Side-chain changes in a helical minibinder against a peptidase C39 domain-containing protein

A protein surface that mixes hydrocarbon and aromatic side chains with charged ones poses a problem of balance. A binder must cover nonpolar groups closely enough to displace water, yet any charge it buries along the way needs a partner. The surface in question here belonged to a peptidase C39 domain-containing protein from Acetobacteraceae, and the binder was a helical miniprotein of 90 residues.

Target sequence: MARVAVVAAALLAGCATDVPGRDGAAAPGRVALTETATGGASLTLPVQDFRSRRFARTVRQRFDYSCGSAALATLLTYHYGMPTSEEEVLRDMMTHGDAERIRSAGFSLLDMRDYLARRGLRSNGYRLPLARLAQARIPGIALIDNNGYRHFVVVRGLSEDRVLIADPNLGTRTMPRVRFEEAWSGVLFVILDHPEIAQASFNLGEDWNVRPRAPGSLVREAMDRGLHGLGMPSPILLNGGEPPTRWFF

Starting binder sequence: SSDELEELKNAILGAEILGGRDEIYDVFERARRRLERMDASDEELEEFFRRLLRSIREARRAGNPNAREWEREARSLRRYMRRRRRRRRR

Predicted structure:
């Protein structure tokens, strides 16, 4: 039985890019709609294309380096009932963190823990097998690495053969468990306060049903290939890819 | 030190959330070994246990089914550390 390990996140960074703000102004799928031309009323409704539906309960990252802030916003908003925008998380973490490191390497788990502490919330990273997550039924942030492409996602569900994630780049989607286990560091970042609130939103049927069958194979291939890379070796992983274990006893 | 105690408390609370019943004794045995090696004051240890037990009792009131066993083991460890420190002061 694998042990739960507490990790220091200073060296575990995801969604690193060297080019901040490349697509940071991407608008959500919202458009103003006139409710009726004859009624004279107008109403703004979100536009629901298939990518927008996957983002109904997933906060989209604004910058290539900002998946950590988007993942936190998703976790707080949809699993802890604390409405939080990616913008407010991003601003806070850039203000209090090392902005140069963040722009080049992305947010770290330590950046996230410090943000949550400023919000009065305790959190930490824990190394565990996926089977333990199935028993705990708690949403958390995972760092996945597909051939050097490191990316934070919220794990929000688990079935016998698939993992349900909120991906700040691709929206809510599933991965085969085998593929997730190959890419996952084994570290789950968990908020320690009010776990019962988060556990109530694990494995929600509506999250499983966001896109059970995408139109054609294109969307599925993009999601899978966006996480793989082209067989390139992992770039800078933290000295063998494991966090220090001294915090886990 | 207080940082080491905070990390230990977070490790125990995370293990309560993420661990199964079979892990409880291993977690508290490791916590005992860490506490025995720490150079913490009596005041720091009492605050550590006060905060740990508060968090576990809050989880129990919210319906966490494992929290009762975790509370029992935390209280047992507190009693052990109180006895051990009294012996060392003499």
């Amino acid at each position: 039985m694998a042990r739960v390990a507490v990790v220091a996140a200073a060296l575990l960074a995801g969604c690193a890019t060297d080019v901040p703000g490349r697509d940071g102004a991407a608008a959500p799928g919202r458009v103003a709609l006139t409710e009726t031309a004859t009624g004279g009323a107008s109403l703004t409704l979100p536009v629901q294309d298939f990518r927008s539906r996957r983002f109904a309960r997933t906060v989209r990252q604004r910058f290539d380096y900002s998946c950590g802030s988007a993942a936190l916003a998703t976790l707080l908003t949809y699993h802890y009932g604390m409405p939080t925008s990616e913008e407010e998380v991003l601003r806070d973490m850039m203000t209090h963190g090392d902005a140069e490191r963040i722009r080049s390497a992305g947010f770290s788990l330590l950046d996230m823990r410090d943000y949550l502490a400023r919000r009065g919330l305790r959190s930490n990273g824990y190394r565990l097998p996926l089977a333990r997550l199935a028993q705990a039924r708690i949403p958390g942030i995972a760092l996945i690495d597909n051939n050097g492409y490191r990316h934070f996602v919220v794990v929000r569900g688990l079935s016998e053969d698939r993992v349900l994630i909120a991906d700040p780049n691709l929206g809510t989607r599933t991965m085969p468990r085998v593929r997730f286990e190959e890419a996952w560091s084994g570290v789950l970042f968990v908020i320690l306060d009010h776990p019962e609130i988060a556990q109530a939103s694990f494995n929600l049927g509506e999250d499983w049903n966001v896109r059970p069958r995408a139109p054609g194979s294109l969307v599925r291939e993009a999601m899978d290939r966006g996480l793989h890379g082209l067989g390139m070796p992992s770039p800078i992983l933290l000295n063998g890819g494991e966090p220090p274990t001294r915090w886990f006893f | 030190s207080s940082d080491e105690l905070e990390e230990l408390k977070n490790a125990i609370l995370g293990a309560e959330i993420l661990g199964g019943r079979d892990e409880i004794y291993d977690v508290f045995e490791r916590a005992r070994r860490r506490l025995e090696r720490m150079d913490a004051s009596d005041e720091e240890l009492e605050e550590f246990f006060r905060r740990l037990l508060r968090s576990i009792r809050e989880a129990r009131r919210a319906g966490n089914p494992n929290a009762r066993e975790w509370e029992r083991e935390a209280r047992s460890l507190r009693r052990y550390m109180r006895r051990r420190r009294r012996r060392r002061r003499r």

None of these binders was made or assayed, and all structures and effects on binding are predictions. Each trial added mutations to the best design so far, called the reference, and was compared with it. The first reference was the starting binder, which could not be placed on the target with confidence.

Trial 1 introduced N10->M + A11->V + R30->I, and the ranking was essentially unchanged. The mutations added nonpolar side chains at two adjacent positions of binder helix 1 and in place of an arginine on helix 2. The variant still lacked a reliable binding geometry, so this added hydrophobicity was not enough to define an interface, and the starting binder remained the reference.

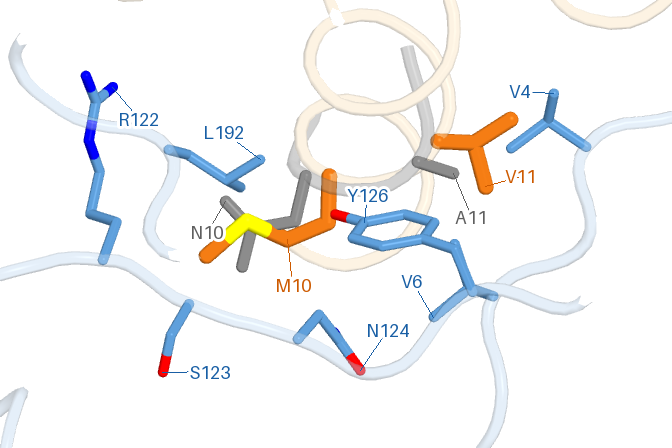
Binder mutations N10->M and A11->V near target R122, N124, Y126 and L192, with old side chains in gray, new ones in orange and target residues in blue. Dashes in these pictures mark polar contacts in a single prediction; only those that persist from model to model count as bonds in the text.

In trial 2, L18->T + D26->N + A31->S ranked lower. A leucine on helix 1 became smaller and more polar, while helix 2 lost a negative charge and gained a hydroxyl group. Neither design had a dependable placement, so no contact could account for the decline. The mutations were dropped.

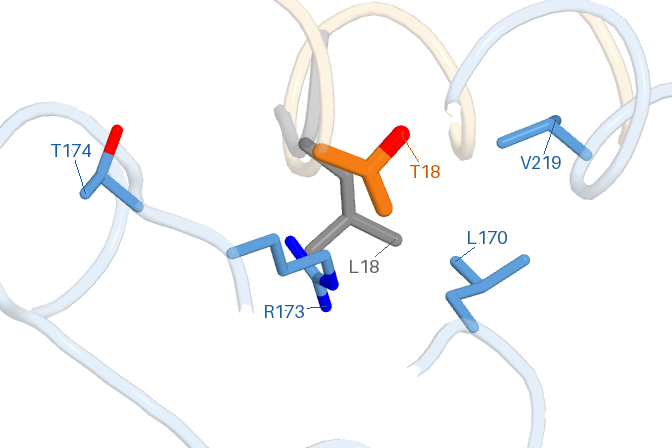
Binder mutation L18->T with target L170, R173, T174 and V219, the old binder superimposed on the new pose.

With G14->K + D26->W + R34->W in trial 3, predicted affinity fell. This set put a long cationic side chain on helix 1 and two bulky indole rings on helix 2. Tryptophan can bury a large area, but no credible interface emerged and the cause of the loss stayed unresolved. The reference was unchanged.

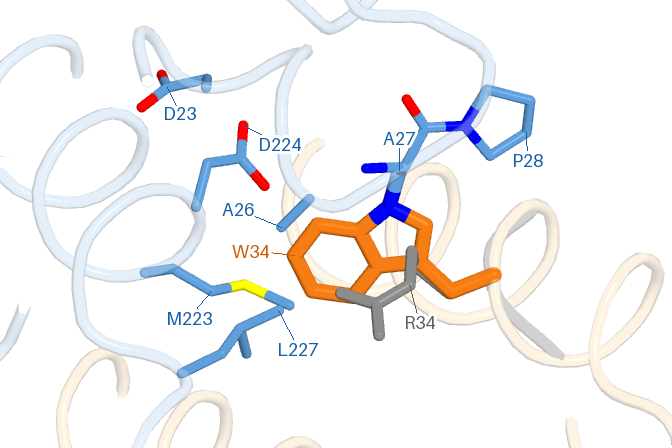
Binder mutation R34->W with target P28, M223, D224 and L227, the old binder overlaid on the new pose.

Trial 4, K9->I + A11->R + R54->E, was computed to be unfavorable. It moved a positive charge along helix 1 and reversed a charge on helix 3. The position of the binder remained uncertain, leaving no structural explanation, and the set was discarded.

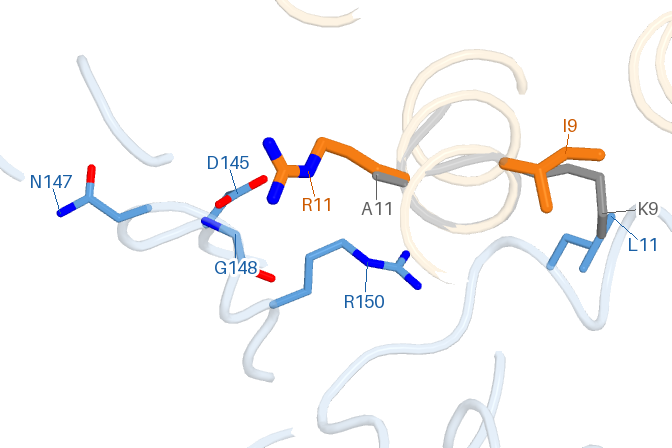
Binder mutations A11->R and K9->I with target L11, D145, N147 and R150, the old binder superimposed on the new pose.

Trial 5 combined I17->L + E23->D + S55->L and ranked below the reference. The first two mutations were conservative, changing the branching of a helix 1 side chain and shortening an acid on helix 2, while the third made helix 3 more hydrophobic. There were again no trustworthy contacts to interpret, and none of the three was kept.

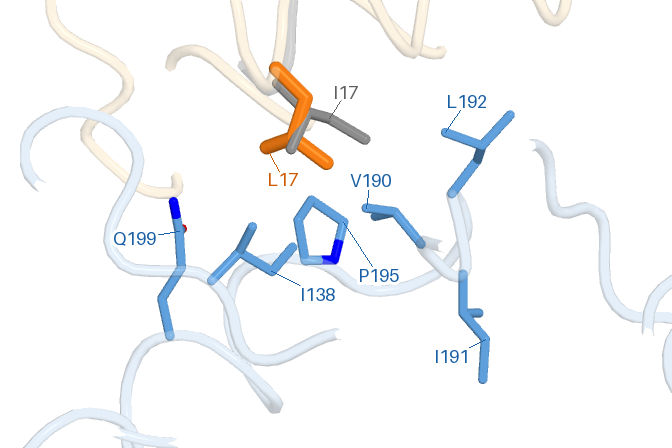
Binder mutation I17->L beside target I138, V190, L192 and P195.

In trial 6, N10->L + E23->F raised predicted affinity by a large margin. The binder now had a defined pose. On helix 1, L10 rested against target L192 and formed a backbone hydrogen bond with target Y126. On helix 2, F23 lay against target R132, W247 and F248.

Leucine suits an aliphatic neighbor, and a phenyl ring can pair with both aromatic rings and the flat face of an arginine. Replacing two strongly hydrated groups therefore probably made this face of the binder easier to bury, although their contributions could not be separated. This variant became the reference.

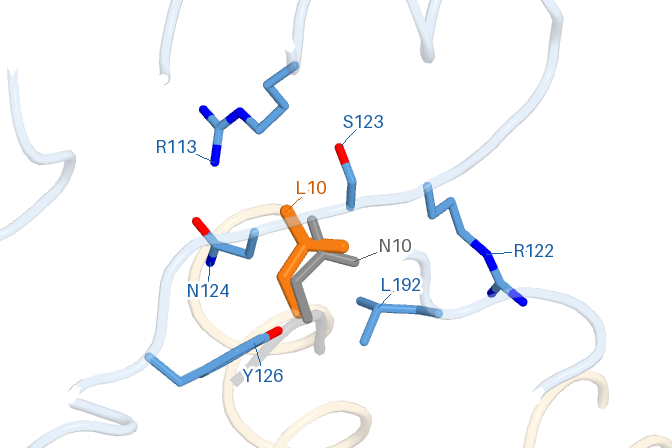
Binder mutation N10->L among target R122, N124, Y126 and L192.

Trial 7 applied D3->E + D26->E + E58->R, and the modelled interaction got stronger. None of the new side chains held a persistent contact with the target. Beforehand, binder D26 on helix 2 had only grazed target T245, E58 on helix 3 had grazed target R122, and D3 on helix 1 had made no lasting contact.

The pose shifted, however. Backbone hydrogen bonding to target Y126 passed from binder L10 to A11 and A15, and A15 left target F248 to lie against Y126. Binder K9 also ceased to sit near the like charge of target R122. The gain may have come from this reseating, though the contacts did not show how the mutations caused it. All three were carried forward.

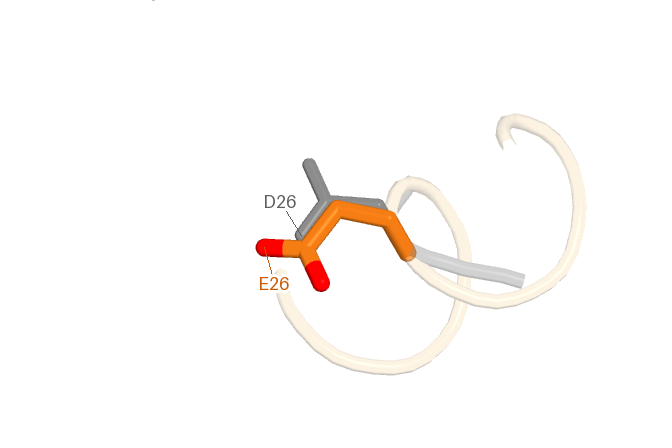
Binder mutation D26->E, the old binder overlaid on the new pose, with no target residue near enough to be drawn.

Trial 8, G14->M + G19->L + N66->Y, was computed to be favorable. On helix 1, G14 had only brushed target Y126 and L192, whereas M14 packed against both and reached target I138 and V190. L19 met target R246, where glycine had made no stable contact. On helix 4, Y66 came just within reach of target R132 and Q135, which N66 had not engaged.

The binder moved again, bringing its E7 against target R122, I17 against target A136 and L18 against target I138. It gave up the A15 hydrogen bond to target Y126, the I17 contact with target L192 and the F23 contact with target R132. Filling a hydrophobic patch with methionine was a plausible source of the gain, and replacing two glycines may also have steadied the helix, but no mutation was isolated. The variant became the reference.

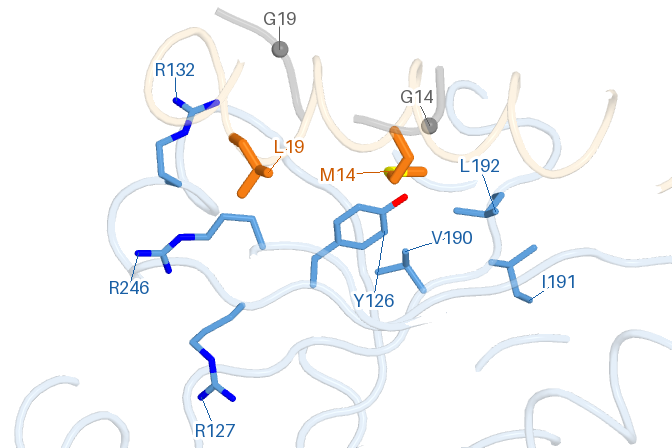
Binder mutations G14->M and G19->L with target Y126, R132, V190, L192 and R246.

In trial 9, E6->F + M14->I sharply lowered predicted affinity. In the reference, E6 on helix 1 had only a marginal contact with target R122, while M14 occupied the patch formed by target Y126, I138, V190 and L192. The variant could no longer be placed reliably. Isoleucine is hydrophobic too, but it branches next to the backbone and may have lacked the reach and flexibility of methionine. The new phenylalanine could also have been responsible, and both mutations were rejected.

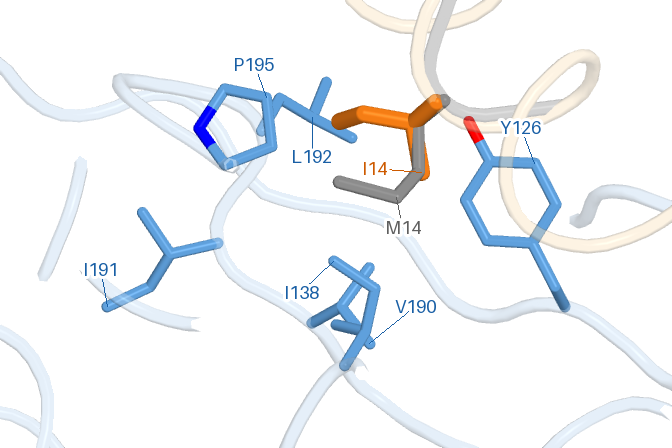
Binder mutation M14->I with target Y126, I138, V190 and L192, the variant superimposed on the earlier design's pose.

Trial 10 introduced L18->R + Y66->W and ranked far lower. Binder L18 had nestled among target Y126, L128, I138 and V190, with a backbone hydrogen bond to target R132, whereas Y66 had been peripheral. The defined pose was lost. The likelier cause was a positive charge placed in a nonpolar cluster close to a target arginine, although the larger ring at position 66 could not be excluded. The reference stood.

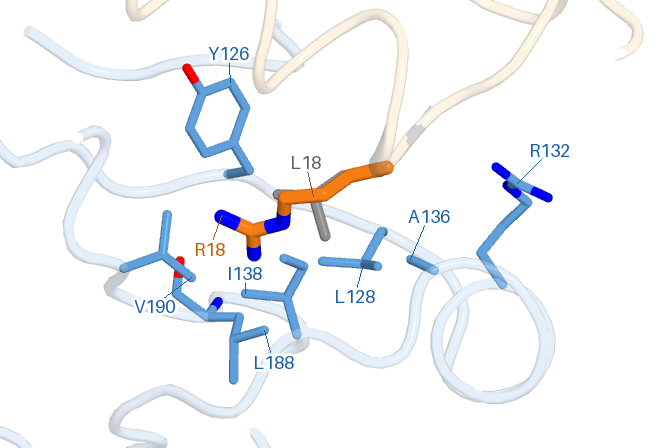
Binder mutation L18->R with target Y126, L128, R132, I138 and V190, the variant overlaid on the earlier design's pose.

With F23->K + V27->L in trial 11, the modelled interaction got weaker. On helix 2, F23 had leaned on target R246, but K23 found no steady partner, as might be expected of a lysine near an arginine. V27 had contacted target W247, and the longer L27 met target F248 and F249 instead. Either the lost ring or the altered packing on this target loop could have explained the result. Neither mutation was retained.

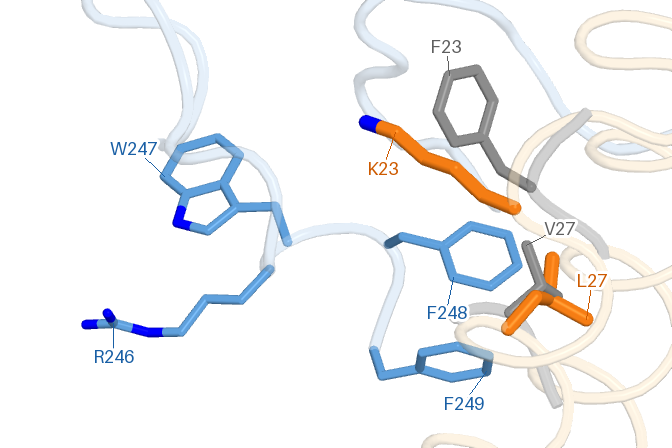
Binder mutations V27->L and F23->K beside target R246, W247, F248 and F249.

Trial 12, A11->K + A15->E + F23->T, was computed to be strongly unfavorable. Binder A11 had made a backbone hydrogen bond to target Y126 and touched target W247, while K11 lay against target L192 instead. E15 hydrogen bonded to and packed against target Y126, which alanine had only skimmed. T23 lost the contact with target R246.

Elsewhere, binder I17 parted from target I138 and L18 from target L128. Long charged side chains in place of the two alanines may have kept helix 1 from seating closely. The new hydrogen bond did not offset the combined losses, and the set was dropped.

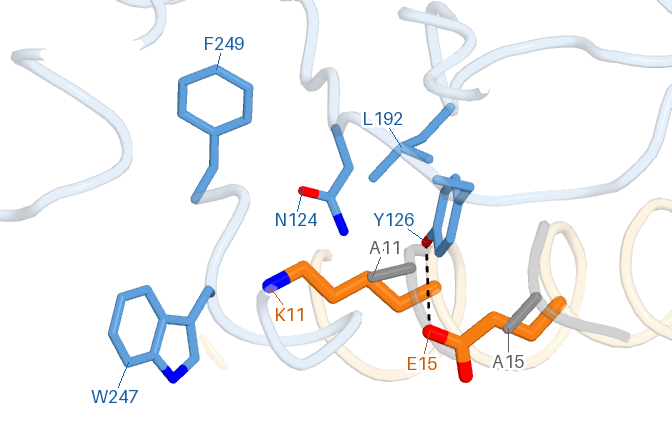
Binder mutations A11->K and A15->E with target N124, Y126, L192 and W247.

In trial 13, R30->G + R89->G ranked higher. On helix 2, R30 had lain against target W247 and hydrogen bonded to the backbone of target W247 and F248, whereas G30 kept only a faint contact with W247. Position 89 on helix 4 had no stable target contact in either form.

In exchange, binder R34 now packed against target W247, and L19 reached target L128. Removing the long side chain at position 30 may have let other residues settle, and a lower positive charge may have suited this arginine-rich site. These explanations were not distinguished. Both glycines entered the reference.

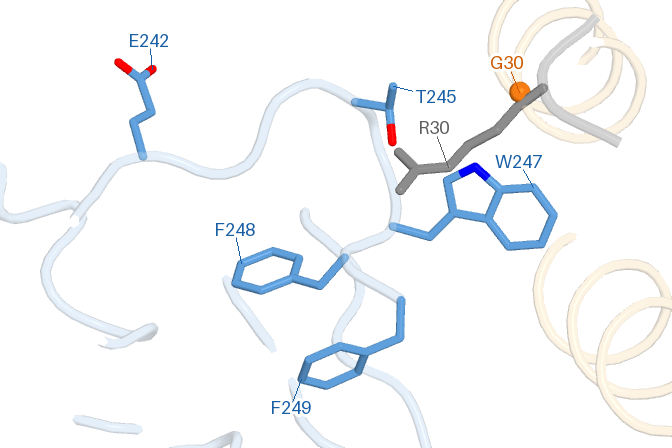
Binder mutation R30->G near target T245, W247, F248 and F249.

Trial 14 paired L19->G + A59->V, and predicted affinity fell steeply. Binder L19 had spanned target L128 and R246, while G19 offered only a backbone hydrogen bond to target R132. Position 59 on helix 3 had no lasting target contact before or after. The pose shifted, with binder L8, A11 and I12 all leaving target W247 and A11 meeting target F249. Losing the leucine probably contributed, though the valine might have disturbed the binder's own packing. The variant was set aside.

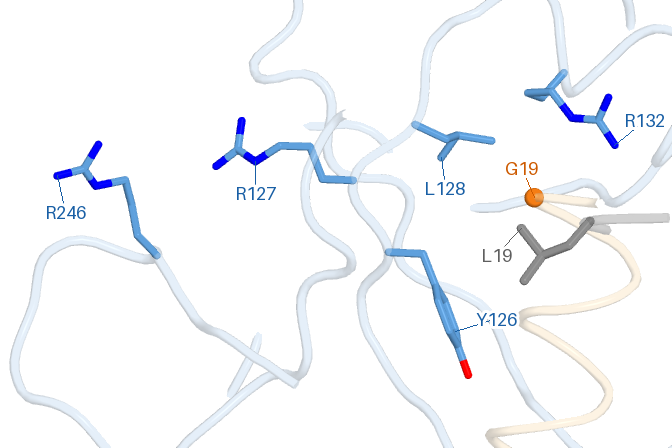
Binder mutation L19->G with target Y126, L128, R132 and R246.

Trial 15, L19->G + V27->I + R84->W, weakened the modelled interaction. G19 lost the leucine's packing and merely brushed target R132. I27 preserved the valine's contact with target W247, and position 84 on helix 4 engaged the target in neither form. Binder F23 gained a contact with target L128, but E7 lost its salt bridge to target R113, I12 left target W247 and L18 left target V190. This suggested a loosening along helix 1, and the reference was kept.

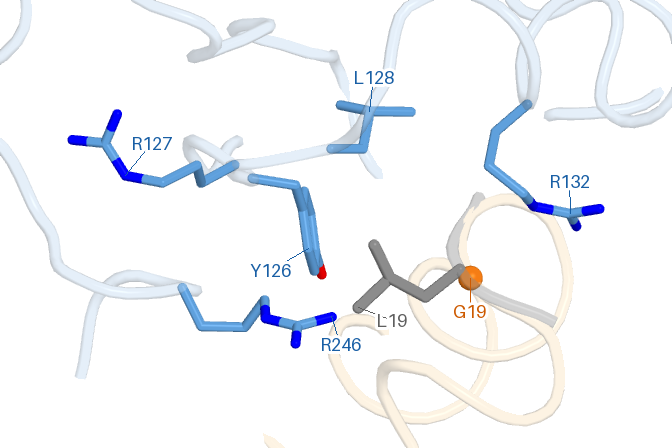
Binder mutation L19->G beside target R127, L128, R132 and R246.

In trial 16, L19->G + D22->E + N64->T ranked lower. G19 traded the leucine's packing for a backbone hydrogen bond to target R132. On helix 2, E22 formed a salt bridge with that arginine, which the shorter D22 had scarcely reached. Loop position 64 made no steady target contact either way.

Binder I12 and V27 nevertheless lost target W247, and L18 lost target V190, so the new polar bonds apparently did not repay the lost packing. L19->G was never tried alone, but its presence in three lower-ranked variants pointed to a useful role for the leucine. These mutations were not adopted.

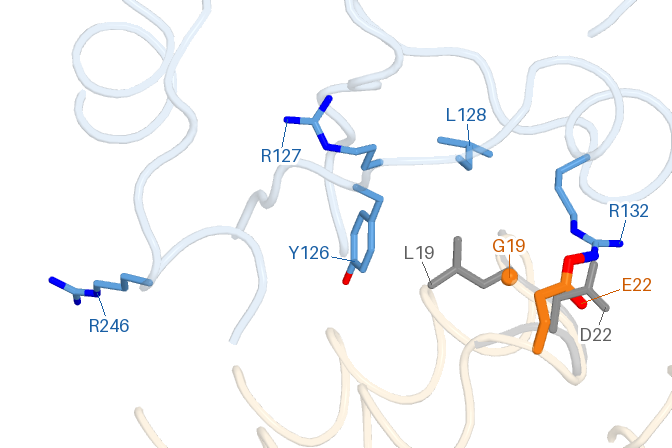
Binder mutations L19->G and D22->E with target Y126, L128, R132 and R246.

The best design overall was that of trial 13, which ranked far above the start and had a confidently predicted interface. It carried D3->E + N10->L + G14->M + G19->L + E23->F + D26->E + R30->G + E58->R + N66->Y + R89->G.

Final binder sequence: SSEELEELKLAILMAEILLGRDFIYEVFEGARRRLERMDASDEELEEFFRRLLRSIRRARRAGNPYAREWEREARSLRRYMRRRRRRRGR

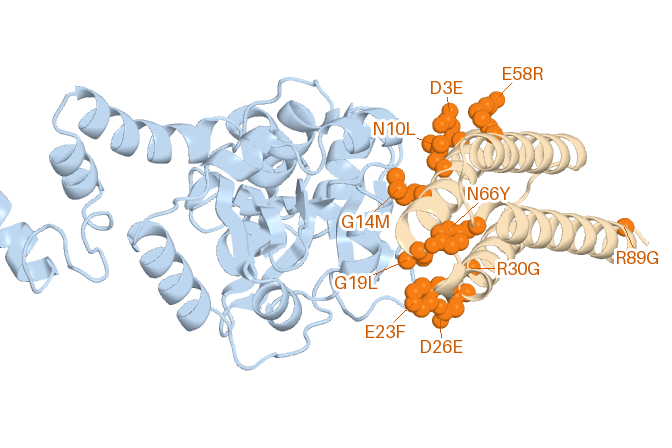
The whole final complex, with the target in pale blue, the binder in pale orange and side chains that differ from the start as orange spheres.

The predictions favored a binder whose first helix presented a continuous nonpolar face. At its center, flexible M14 and aliphatic L18 together covered target Y126, L128, I138, V190 and L192. Around them, binder L10 lay on target R122 and L192, I17 on target A136, I138 and P195, and L19 on target L128 and R246. Small residues suited binder positions 11 and 15, next to target Y126, where A11 made a backbone hydrogen bond.

They also favored coverage of target W247, supplied by binder L8, A11, I12, V27 and R34, and an aromatic ring at position 23 against target R246. Polar contacts completed the modelled interface, with binder E7 and E26 forming salt bridges to target R113 and R246, respectively, and Y66 hydrogen bonding to target Q135.

Because mutations always came in groups, the preferences at single positions remained inferences. On that basis, the predictions argued against long charged side chains at binder positions 11, 15 and 18, isoleucine at 14, glycine at 19 and polar residues at 23, and against gaining a hydrogen bond or salt bridge at the expense of nonpolar packing.